# Side-chain swaps in a nanobody against a Robertkochia HPt domain-containing protein

The site on this target, an HPt domain-containing protein from Robertkochia, posed a problem of mixed chemistry. Its helices and loops placed arginines, aspartates and other polar groups beside phenylalanine and leucine, and covering such a surface means displacing water from both charged and nonpolar side chains. All structures and binding outcomes described here were computed, and none was measured.

Target sequence: MNTTDKTQRVNILKLFEYCLNDRENLKELLELLNERVEEFLASARMYLKAKDRFSIARVSHRLRNSLLMIEARGLLDFLDVIEHECQQLDSIVFLEKLLEDFEAEYRLVQADIQQQMKRLYA

Starting nanobody (VHH) sequence: QVQLQESGGGLVQAGGSLRLSCAASGTIFNILAMGWYRQAPGKERELVAGITDGGNTGYADSVKSRFTISRDNAKNTVYLQMNSLKPEDTAVYYCAADDESNNGNLYWGQGTQVTVSS

Co-folded model of the target and the binder:
């Protein structure tokens, strides 16, 4: 992929090179990454109900390195705002909205990943 | 499994001080954070203070400047110094730990009672 796609939300090529261009290994790593994002959403929502801002920040920070591997900049931007809002007095209402927006962007990222995987098989 | 043992709770007059301790034991991979939560009767459990293995801290607004969290990484132990205690600080205080093996979920202690009388 030498041409920038303006609708592209992630770049899986670095991860593909890490897998020595093995499509099955790439698929397995992307599935694991998906599991990590789903675990994050479940944990963050549990901590949100408990009003535990410190734990939301901890799990957000932990997910960050995985998202950097695929250059998921939209998701990374949401994590940055979430971590910042965890330090704010009235954060709980804003954190709920931010997690909803993160999840919506995540679904778009999933679709983009599927499109990029199809191109690798073509 | 990580086990957490709290100590240092008790009865104290308003304006007084207490120091809570919590030691982690059992099967520990790498404790990334420890903290203190509290629960008063009829209320939800709430964060009091947390500290990472790098020393970054977080405090509930209601305890900021009065409480100080610290940890001894070598002993897997966290401390909570509670000064200028108020009756509203009365609660069961729970220790929590984030071990790297537990995917961001916390291990919990059994709790220690802190009672602040007028």
């Amino acid at each position: 992929m030498n041409t920038t796609d303006k609708t592209q939300r992630v770049n899986i090529l670095k991860l593909f090179e890490y897998c020595l261009n093995d499509r099955e290994n790439l698929k397995e790593l992307l599935e694991l990454l998906n599991e990590r994002v789903e675990e994050f959403l479940a944990s963050a929502r549990m901590y949100l109900k408990a009003k535990d801002r410190f734990s939301i920040a901890r799990v957000s920070h932990r997910l960050r390195n995985s998202l950097l591997m695929i250059e998921a900049r939209g998701l990374l931007d949401f994590l940055d705002v979430i971590e910042h809002e965890c330090q704010q007095l009235d954060s709980i209402v804003f954190l709920e909205k931010l997690l909803e927006d993160f999840e919506a962007e995540y679904r778009l990222v999933q679709a983009d990943i599927q499109q990029q995987m199809k191109r690798l098989y073509a | 499994q990580v086990q957490l043992q709290e100590s240092g709770g008790g009865l104290v007059q308003a304006g007084g001080s207490l120091r809570l301790s919590c030691a982690a034991s059992g099967t520990i991979f790498n404790i990334l954070a420890m903290g203190w939560y509290r629960q008063a009767p009829g209320k939800e459990r709430e964060l009091v203070a947390g500290i990472t293995d790098g020393g970054n801290t977080g405090y509930a607004d209601s305890v900021k400047s009065r409480f100080t969290i610290s940890r001894d990484n070598a002993k897997n132990t966290v401390y909570l110094q509670m000064n200028s205690l108020k009756p509203e600080d009365t609660a069961v205080y729970y220790c929590a730990a984030d071990d790297e093996s537990n995917n961001g979920n916390l291990y919990w202690g059994q709790g220690t009672q802190v009672t602040v009388s007028s």

Residues were numbered sequentially along each chain, not by an antibody scheme. In the starting model, the binder's framework Tyr37 hydrogen-bonded to target Asp52 and Ser55, and framework Leu47 rested against target Phe54. In CDR3, Asp98 formed salt bridges with target Arg58 and Arg62, and the Gly104 backbone hydrogen-bonded to target Tyr47. Each candidate was made from, and compared with, the best design so far, called the working design.

## 1. Gly58→Ser/Leu106→Arg

Predicted affinity for Gly58→Ser/Leu106→Arg was compromised. Gly58 in CDR2 had only grazed target Phe54, and Leu106 in CDR3 had grazed target Tyr47 and Arg58. The candidate could not be placed reliably on the target. A new positive charge near target Arg58 may have been repelled, although the two swaps were not separated.

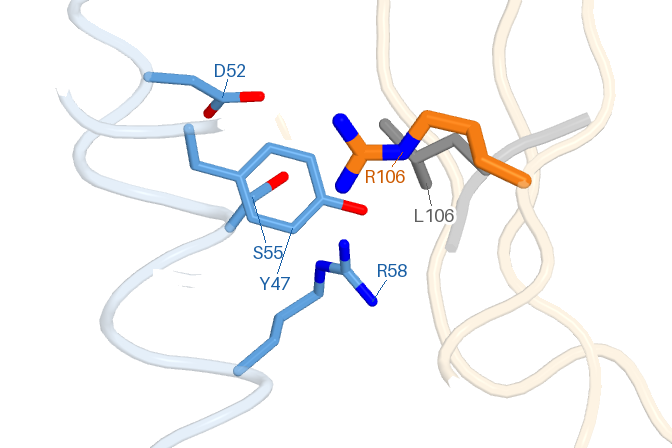
Leu106→Arg overlaid on the earlier pose, with the old side chain gray, the new one orange, and target Tyr47, Asp52, Ser55 and Arg58 blue. Dashes in these pictures mark polar contacts in a single prediction; the text follows the consensus of the predictions, so the two can differ.

## 2. Leu32→Trp/Leu106→Met

In models of the complex, the Leu32→Trp/Leu106→Met candidate bound far more favorably than the working design. Leu32 in CDR1 had scarcely reached target Arg62, whereas tryptophan lay against target Arg58 and His61. Met106 also settled against target Arg58. The binder shifted, bringing its Ala33 onto that arginine and its Lys64 onto target Leu89.

A broad indole ring suits the flat groups of arginine and histidine, and flexible methionine can follow an arginine's aliphatic stem, so either swap could have contributed. Both were carried forward.

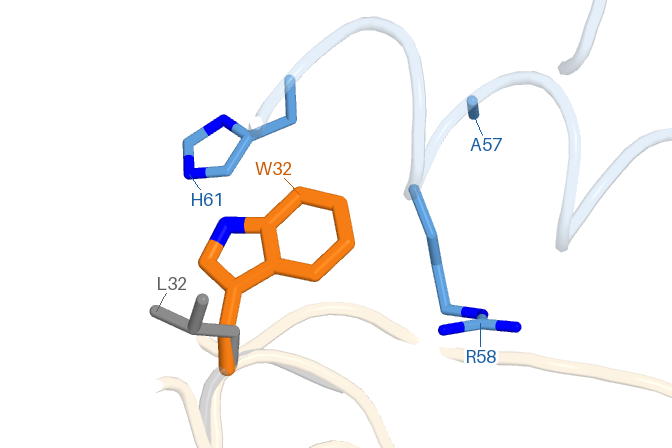
Leu32→Trp with target Ala57, Arg58 and His61, the old binder overlaid on the new pose.

## 3. Trp32→Leu/Glu100→Asp

With Trp32→Leu/Glu100→Asp, predicted binding deteriorated sharply versus the working design. Leucine gave up the packing against target Arg58 and His61, while CDR3 position 100 was peripheral with either acid. The binder moved, and its Leu47 left target Phe54, although backbone hydrogen bonds formed to target Ala50 and Tyr47. Loss of the indole was the likelier cause, and the retained Met106 did not compensate.

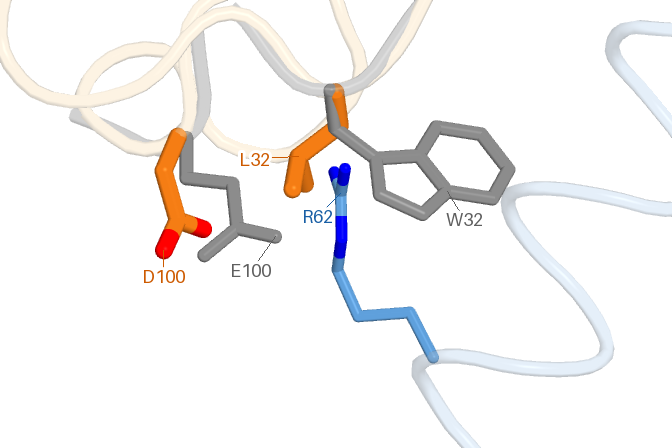
Trp32→Leu/Glu100→Asp with target Arg62, the old binder overlaid on the new pose.

## 4. Asp98→Thr/Gly104→Asp

The binder received Asp98→Thr/Gly104→Asp, and the computed outcome was a steep decline. Asp98 had paired with target Arg58 and Arg62, and the Gly104 backbone had hydrogen-bonded to target Arg58. No dependable complex emerged. Neutral threonine cannot form salt bridges, and an acid elsewhere in CDR3 apparently did not substitute.

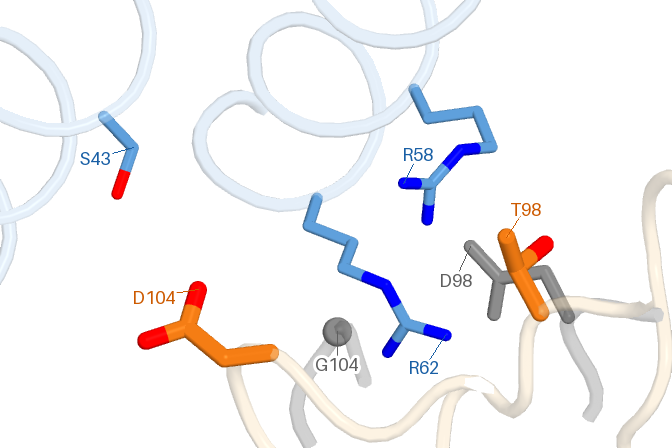
Asp98→Thr/Gly104→Asp overlaid on the earlier pose, with target Ser43, Arg58 and Arg62.

## 5. Ile51→Tyr/Asp98→Glu

Following Ile51→Tyr/Asp98→Glu, predicted binding was greatly reduced, and the binder's placement became uncertain. Glutamate kept the charge but added a methylene, which may have spoiled the fit to target Arg58 and Arg62. Ile51 in CDR2 had only brushed target Phe54, but a bulkier tyrosine could also have disturbed the binder's own packing.

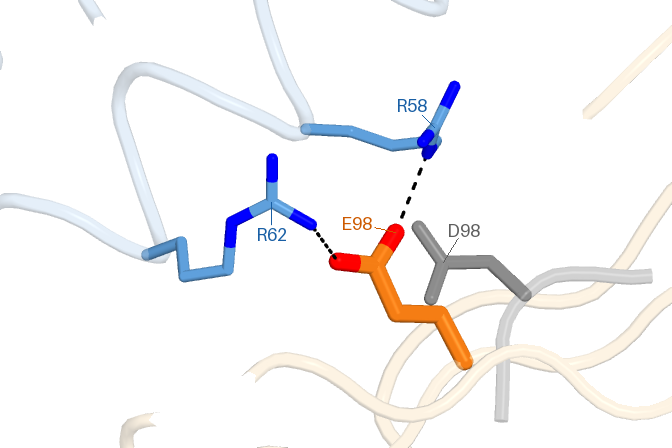
Asp98→Glu with target Arg58 and Arg62.

## 6. Trp32→Ile

Predicted affinity for Trp32→Ile was severely compromised. With the ring that had covered target Arg58 and His61 gone, the model found no convincing arrangement. This single swap isolated the importance of Trp32. Hydrophobicity alone seemed insufficient, probably because a short, branched side chain lacks the reach and flat face of an indole.

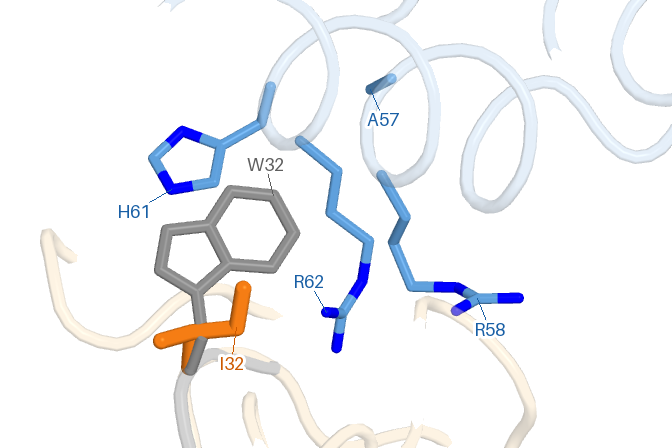
Trp32→Ile overlaid on the earlier pose, with target Ala57, Arg58, His61 and Arg62.

## 7. Met106→Arg

When modelled with the target, the Met106→Arg candidate bound far less favorably than the working design. Methionine had lain against target Arg58, and its replacement left the complex poorly defined. Repulsion between the two arginines was a plausible reason, consistent with candidate 1.

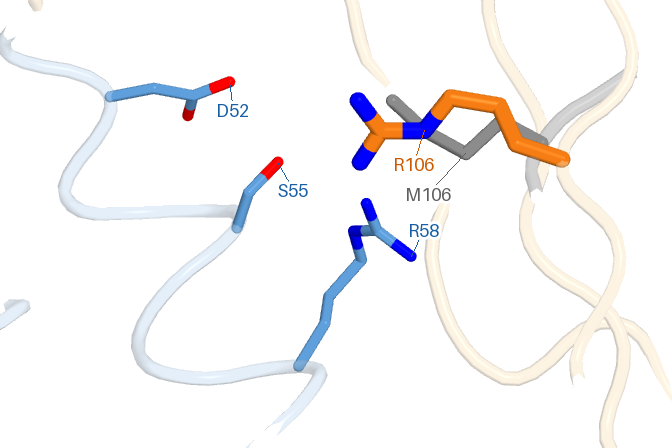
Met106→Arg overlaid on the earlier pose, with target Asp52, Ser55 and Arg58.

## 8. Gly50→Trp

With Gly50→Trp, predicted binding improved over the working design. Gly50 in CDR2 had made only glancing contact with target Phe54, whereas tryptophan spread across target Phe54, Ala57, Cys86 and Gln87. Covering this largely nonpolar patch probably explained the gain.

Elsewhere, binder Tyr37 gained packing against target Phe54, binder Leu47 met target Arg53, and binder Glu100 hydrogen-bonded to target His61, while binder Ala33 left target Arg58. The swap was carried forward.

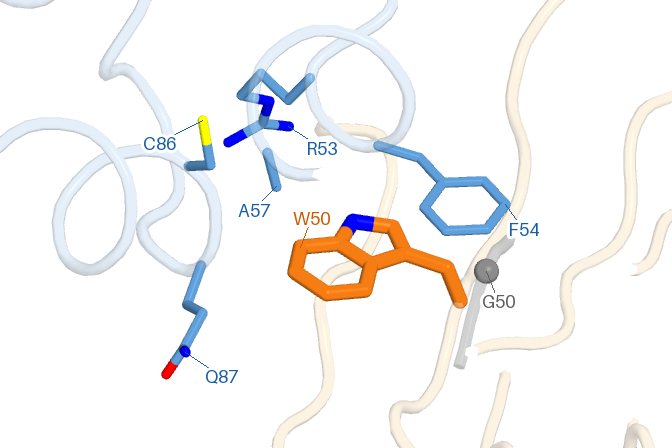
Gly50→Trp with target Arg53, Phe54, Ala57, Cys86 and Gln87.

## 9. Trp32→Ser/Gly104→Asp

The swaps Trp32→Ser/Gly104→Asp were made, and the result was a large decline in predicted binding. Trp32 had covered target Ala57, Arg58 and His61, but serine held no consistent contact. Asp104 kept the backbone hydrogen bond to target Arg58 and added a salt bridge to target Arg62. The extra ion pair apparently could not offset the lost aromatic packing.

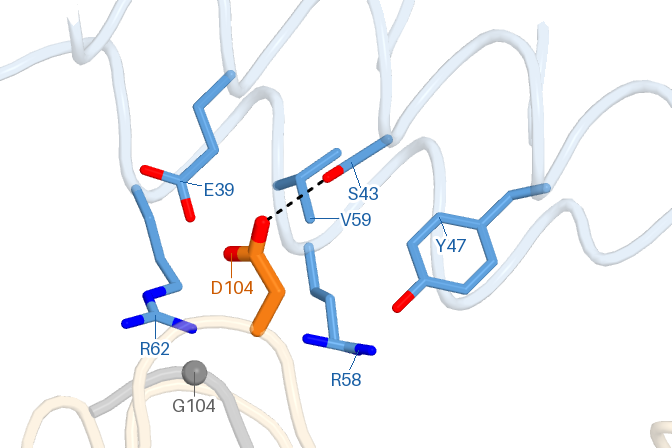
Gly104→Asp with target Glu39, Ser43, Tyr47, Arg58, Val59 and Arg62.

## 10. Trp32→Met/Thr57→Val

Following Trp32→Met/Thr57→Val, computed binding was much reduced. Met32 only skimmed target Arg62, and binder Glu100 lost its hydrogen bond to target His61. CDR2 position 57 remained at the edge of target Gln87 with either side chain. This pointed to position 32, where even a long, flexible hydrophobe did not reproduce the ring's contacts.

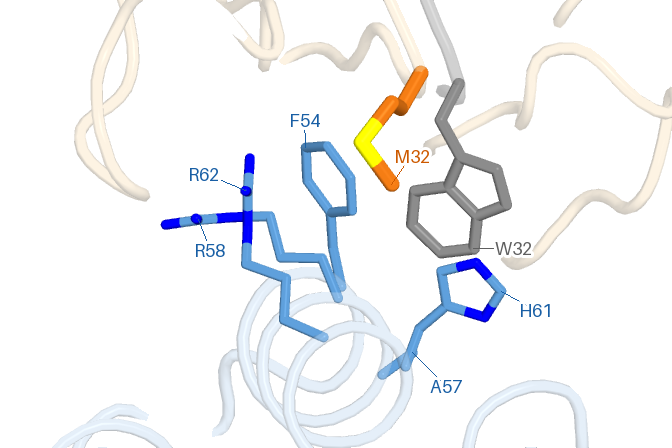
Trp32→Met with target Phe54, Ala57, Arg58, His61 and Arg62.

## 11. Tyr59→Trp/Asp98→Leu

Expected affinity for Tyr59→Trp/Asp98→Leu was heavily compromised, and no trustworthy pose was obtained. Tyr59 in CDR2 had hydrogen-bonded to target Arg53 through its backbone, which tryptophan could in principle also do. Leu98 seemed the more damaging swap, because it removed the countercharge for target Arg58 and Arg62.

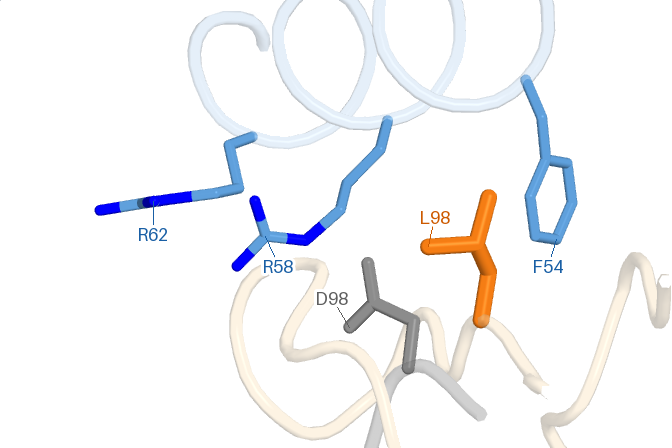
Asp98→Leu with target Phe54, Arg58 and Arg62.

## 12. Ala33→Thr/Gly104→Gln

In the modelled complex, the Ala33→Thr/Gly104→Gln candidate bound much less favorably than the working design. Ala33 in CDR1 had sat against target Phe54, and the Gly104 backbone had bonded to target Arg58. Larger residues may have crowded the first contact or reshaped CDR3, but the structure was too uncertain to show either.

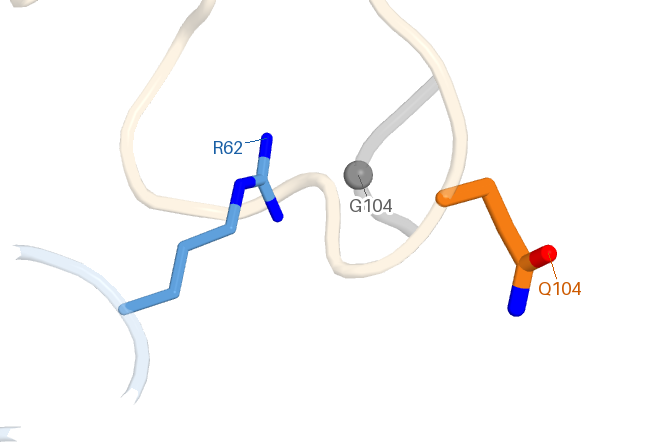
Gly104→Gln with target Arg62.

## 13. Trp32→Leu/Asp98→Glu

With Trp32→Leu/Asp98→Glu, predicted binding deteriorated greatly, and the binder found no clear position. Both original residues had engaged target Arg58, one through its ring and the other through its charge. Altering both probably undermined that contact, although their shares could not be distinguished.

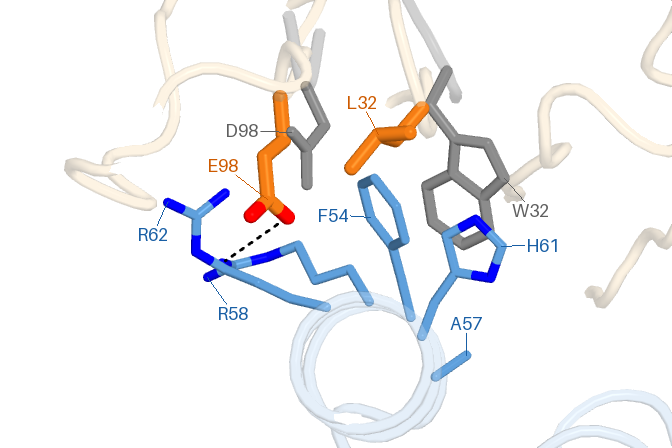
Trp32→Leu/Asp98→Glu with target Phe54, Ala57, Arg58, His61 and Arg62.

## 14. Ala33→His/Asp98→Asn

The binder received Ala33→His/Asp98→Asn, and predicted binding declined steeply, leaving no reliable model of the interface. Asparagine resembles aspartate in shape but lacks the charge that had paired with target Arg58 and Arg62. Histidine may also have been too large for the space between binder position 33 and target Phe54.

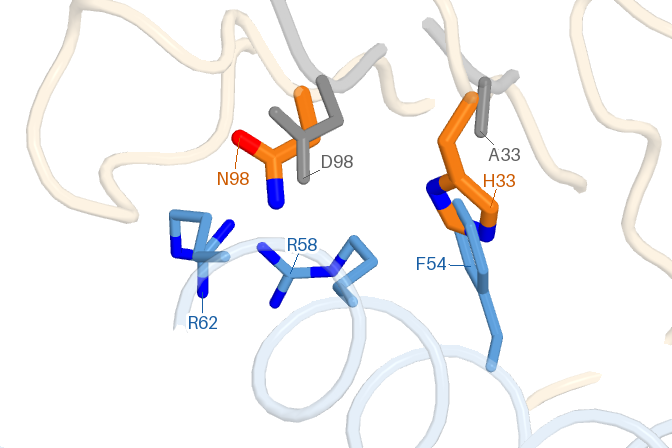
Ala33→His/Asp98→Asn overlaid on the earlier pose, with target Phe54, Arg58 and Arg62.

## 15. Trp50→Gly/Gly58→Ile

Following Trp50→Gly/Gly58→Ile, predicted binding was enhanced. Position 50 returned to marginal contact with target Phe54. At binder position 58, where glycine had hardly reached target Gln87, isoleucine fitted against target Arg53, Phe54, Cys86 and Gln87. Much the same patch was thus covered from another CDR2 position, although a few contacts disappeared, including the bond from binder Glu100 to target His61.

This design differed from candidate 2 only by Gly58→Ile, which tied its advantage over that candidate to the isoleucine. It became the working design.

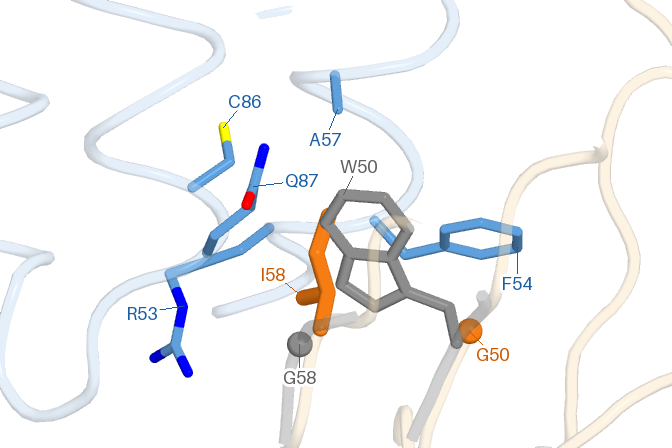
Trp50→Gly/Gly58→Ile with target Arg53, Phe54, Ala57, Cys86 and Gln87.

## 16. Gly50→Lys/Tyr59→Phe

Predicted affinity for Gly50→Lys/Tyr59→Phe was badly compromised. Unlike glycine, Lys50 formed a salt bridge with target Asp52, hydrogen-bonded to target Ser55 and lay along target Phe54. However, the binder shifted and position 59 lost its backbone bond to target Arg53. Binder Trp32 left target His61, and binder Ala33 and Tyr37 left target Phe54. The new polar contacts seemed to come at the expense of established packing, though neither swap was tested alone.

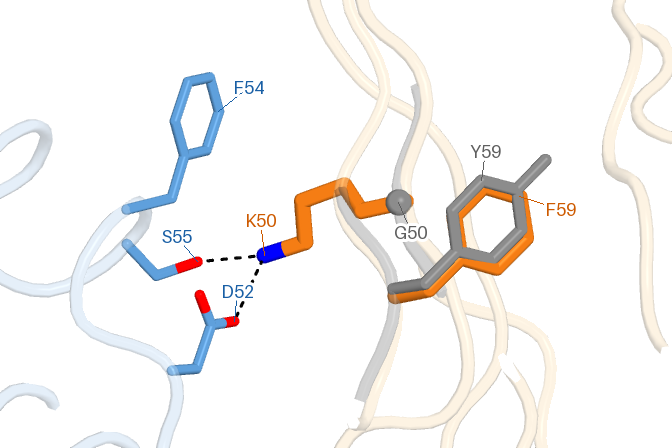
Gly50→Lys/Tyr59→Phe with target Asp52, Phe54 and Ser55, the old binder overlaid on the new pose.

## 17. Ile58→Asp

In models of the complex, the Ile58→Asp candidate bound far less favorably than the working design. Aspartate gained a salt bridge to target Arg53 and still touched target Phe54, but no longer covered target Cys86 and Gln87. Target Arg53 also lost its links to binder Asp61 and the binder's Tyr59 backbone. The swap appeared to trade one salt bridge for another while placing a charge on a surface better suited to a hydrocarbon.

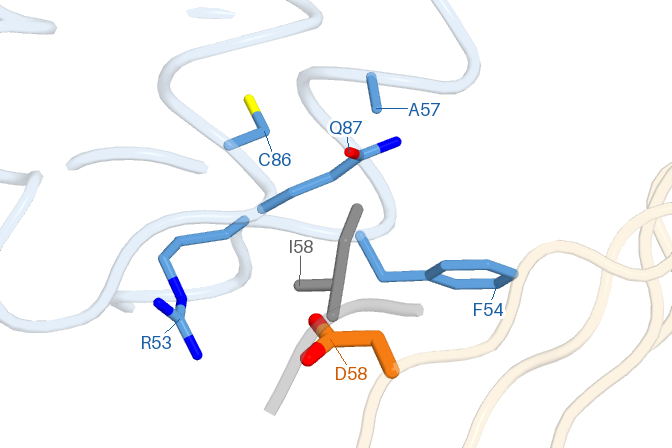
Ile58→Asp with target Arg53, Phe54, Ala57, Cys86 and Gln87.

## The final design and the target's preferences

Candidate 15 was the best design overall. It carried Leu32→Trp/Gly58→Ile/Leu106→Met, had a confidently modelled interface, and was predicted to bind far better than the starting nanobody.

Final sequence: QVQLQESGGGLVQAGGSLRLSCAASGTIFNIWAMGWYRQAPGKERELVAGITDGGNTIYADSVKSRFTISRDNAKNTVYLQMNSLKPEDTAVYYCAADDESNNGNMYWGQGTQVTVSS

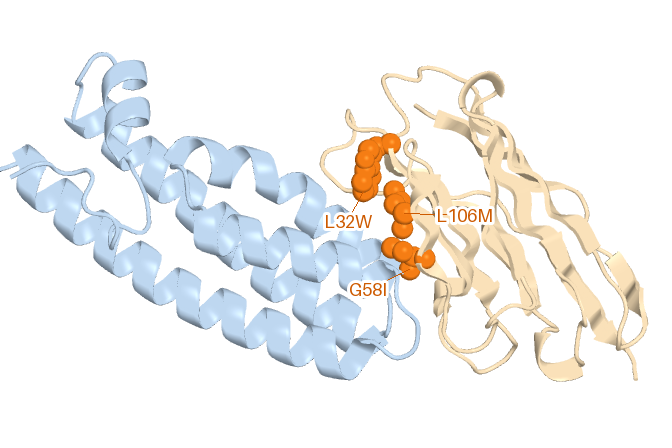
The whole final complex, with the target pale blue, the binder pale orange and the side chains that differ from the start as orange spheres.

The predictions favored a binder that surrounded target Arg58, with tryptophan at position 32, uncharged methionine at 106, a backbone hydrogen bond from Gly104, and aspartate at 98 bridging to target Arg62 as well. Every candidate that replaced Asp98 fared far worse, although each carried a second swap.

They also favored nonpolar cover for target Phe54, Cys86 and Gln87, supplied better by binder Ile58 than by Trp50. Binder Ala33, Tyr37 and Leu47 completed the packing around target Phe54, while binder Asp61 and the Tyr59 backbone held target Arg53.

The models disfavored smaller, nonaromatic residues at binder position 32, arginine at 106 and aspartate at 58. On the weaker evidence of paired swaps, they also disfavored lysine at 50 and larger residues at 33 and 104. New salt bridges did not pay when close packing was lost along with them.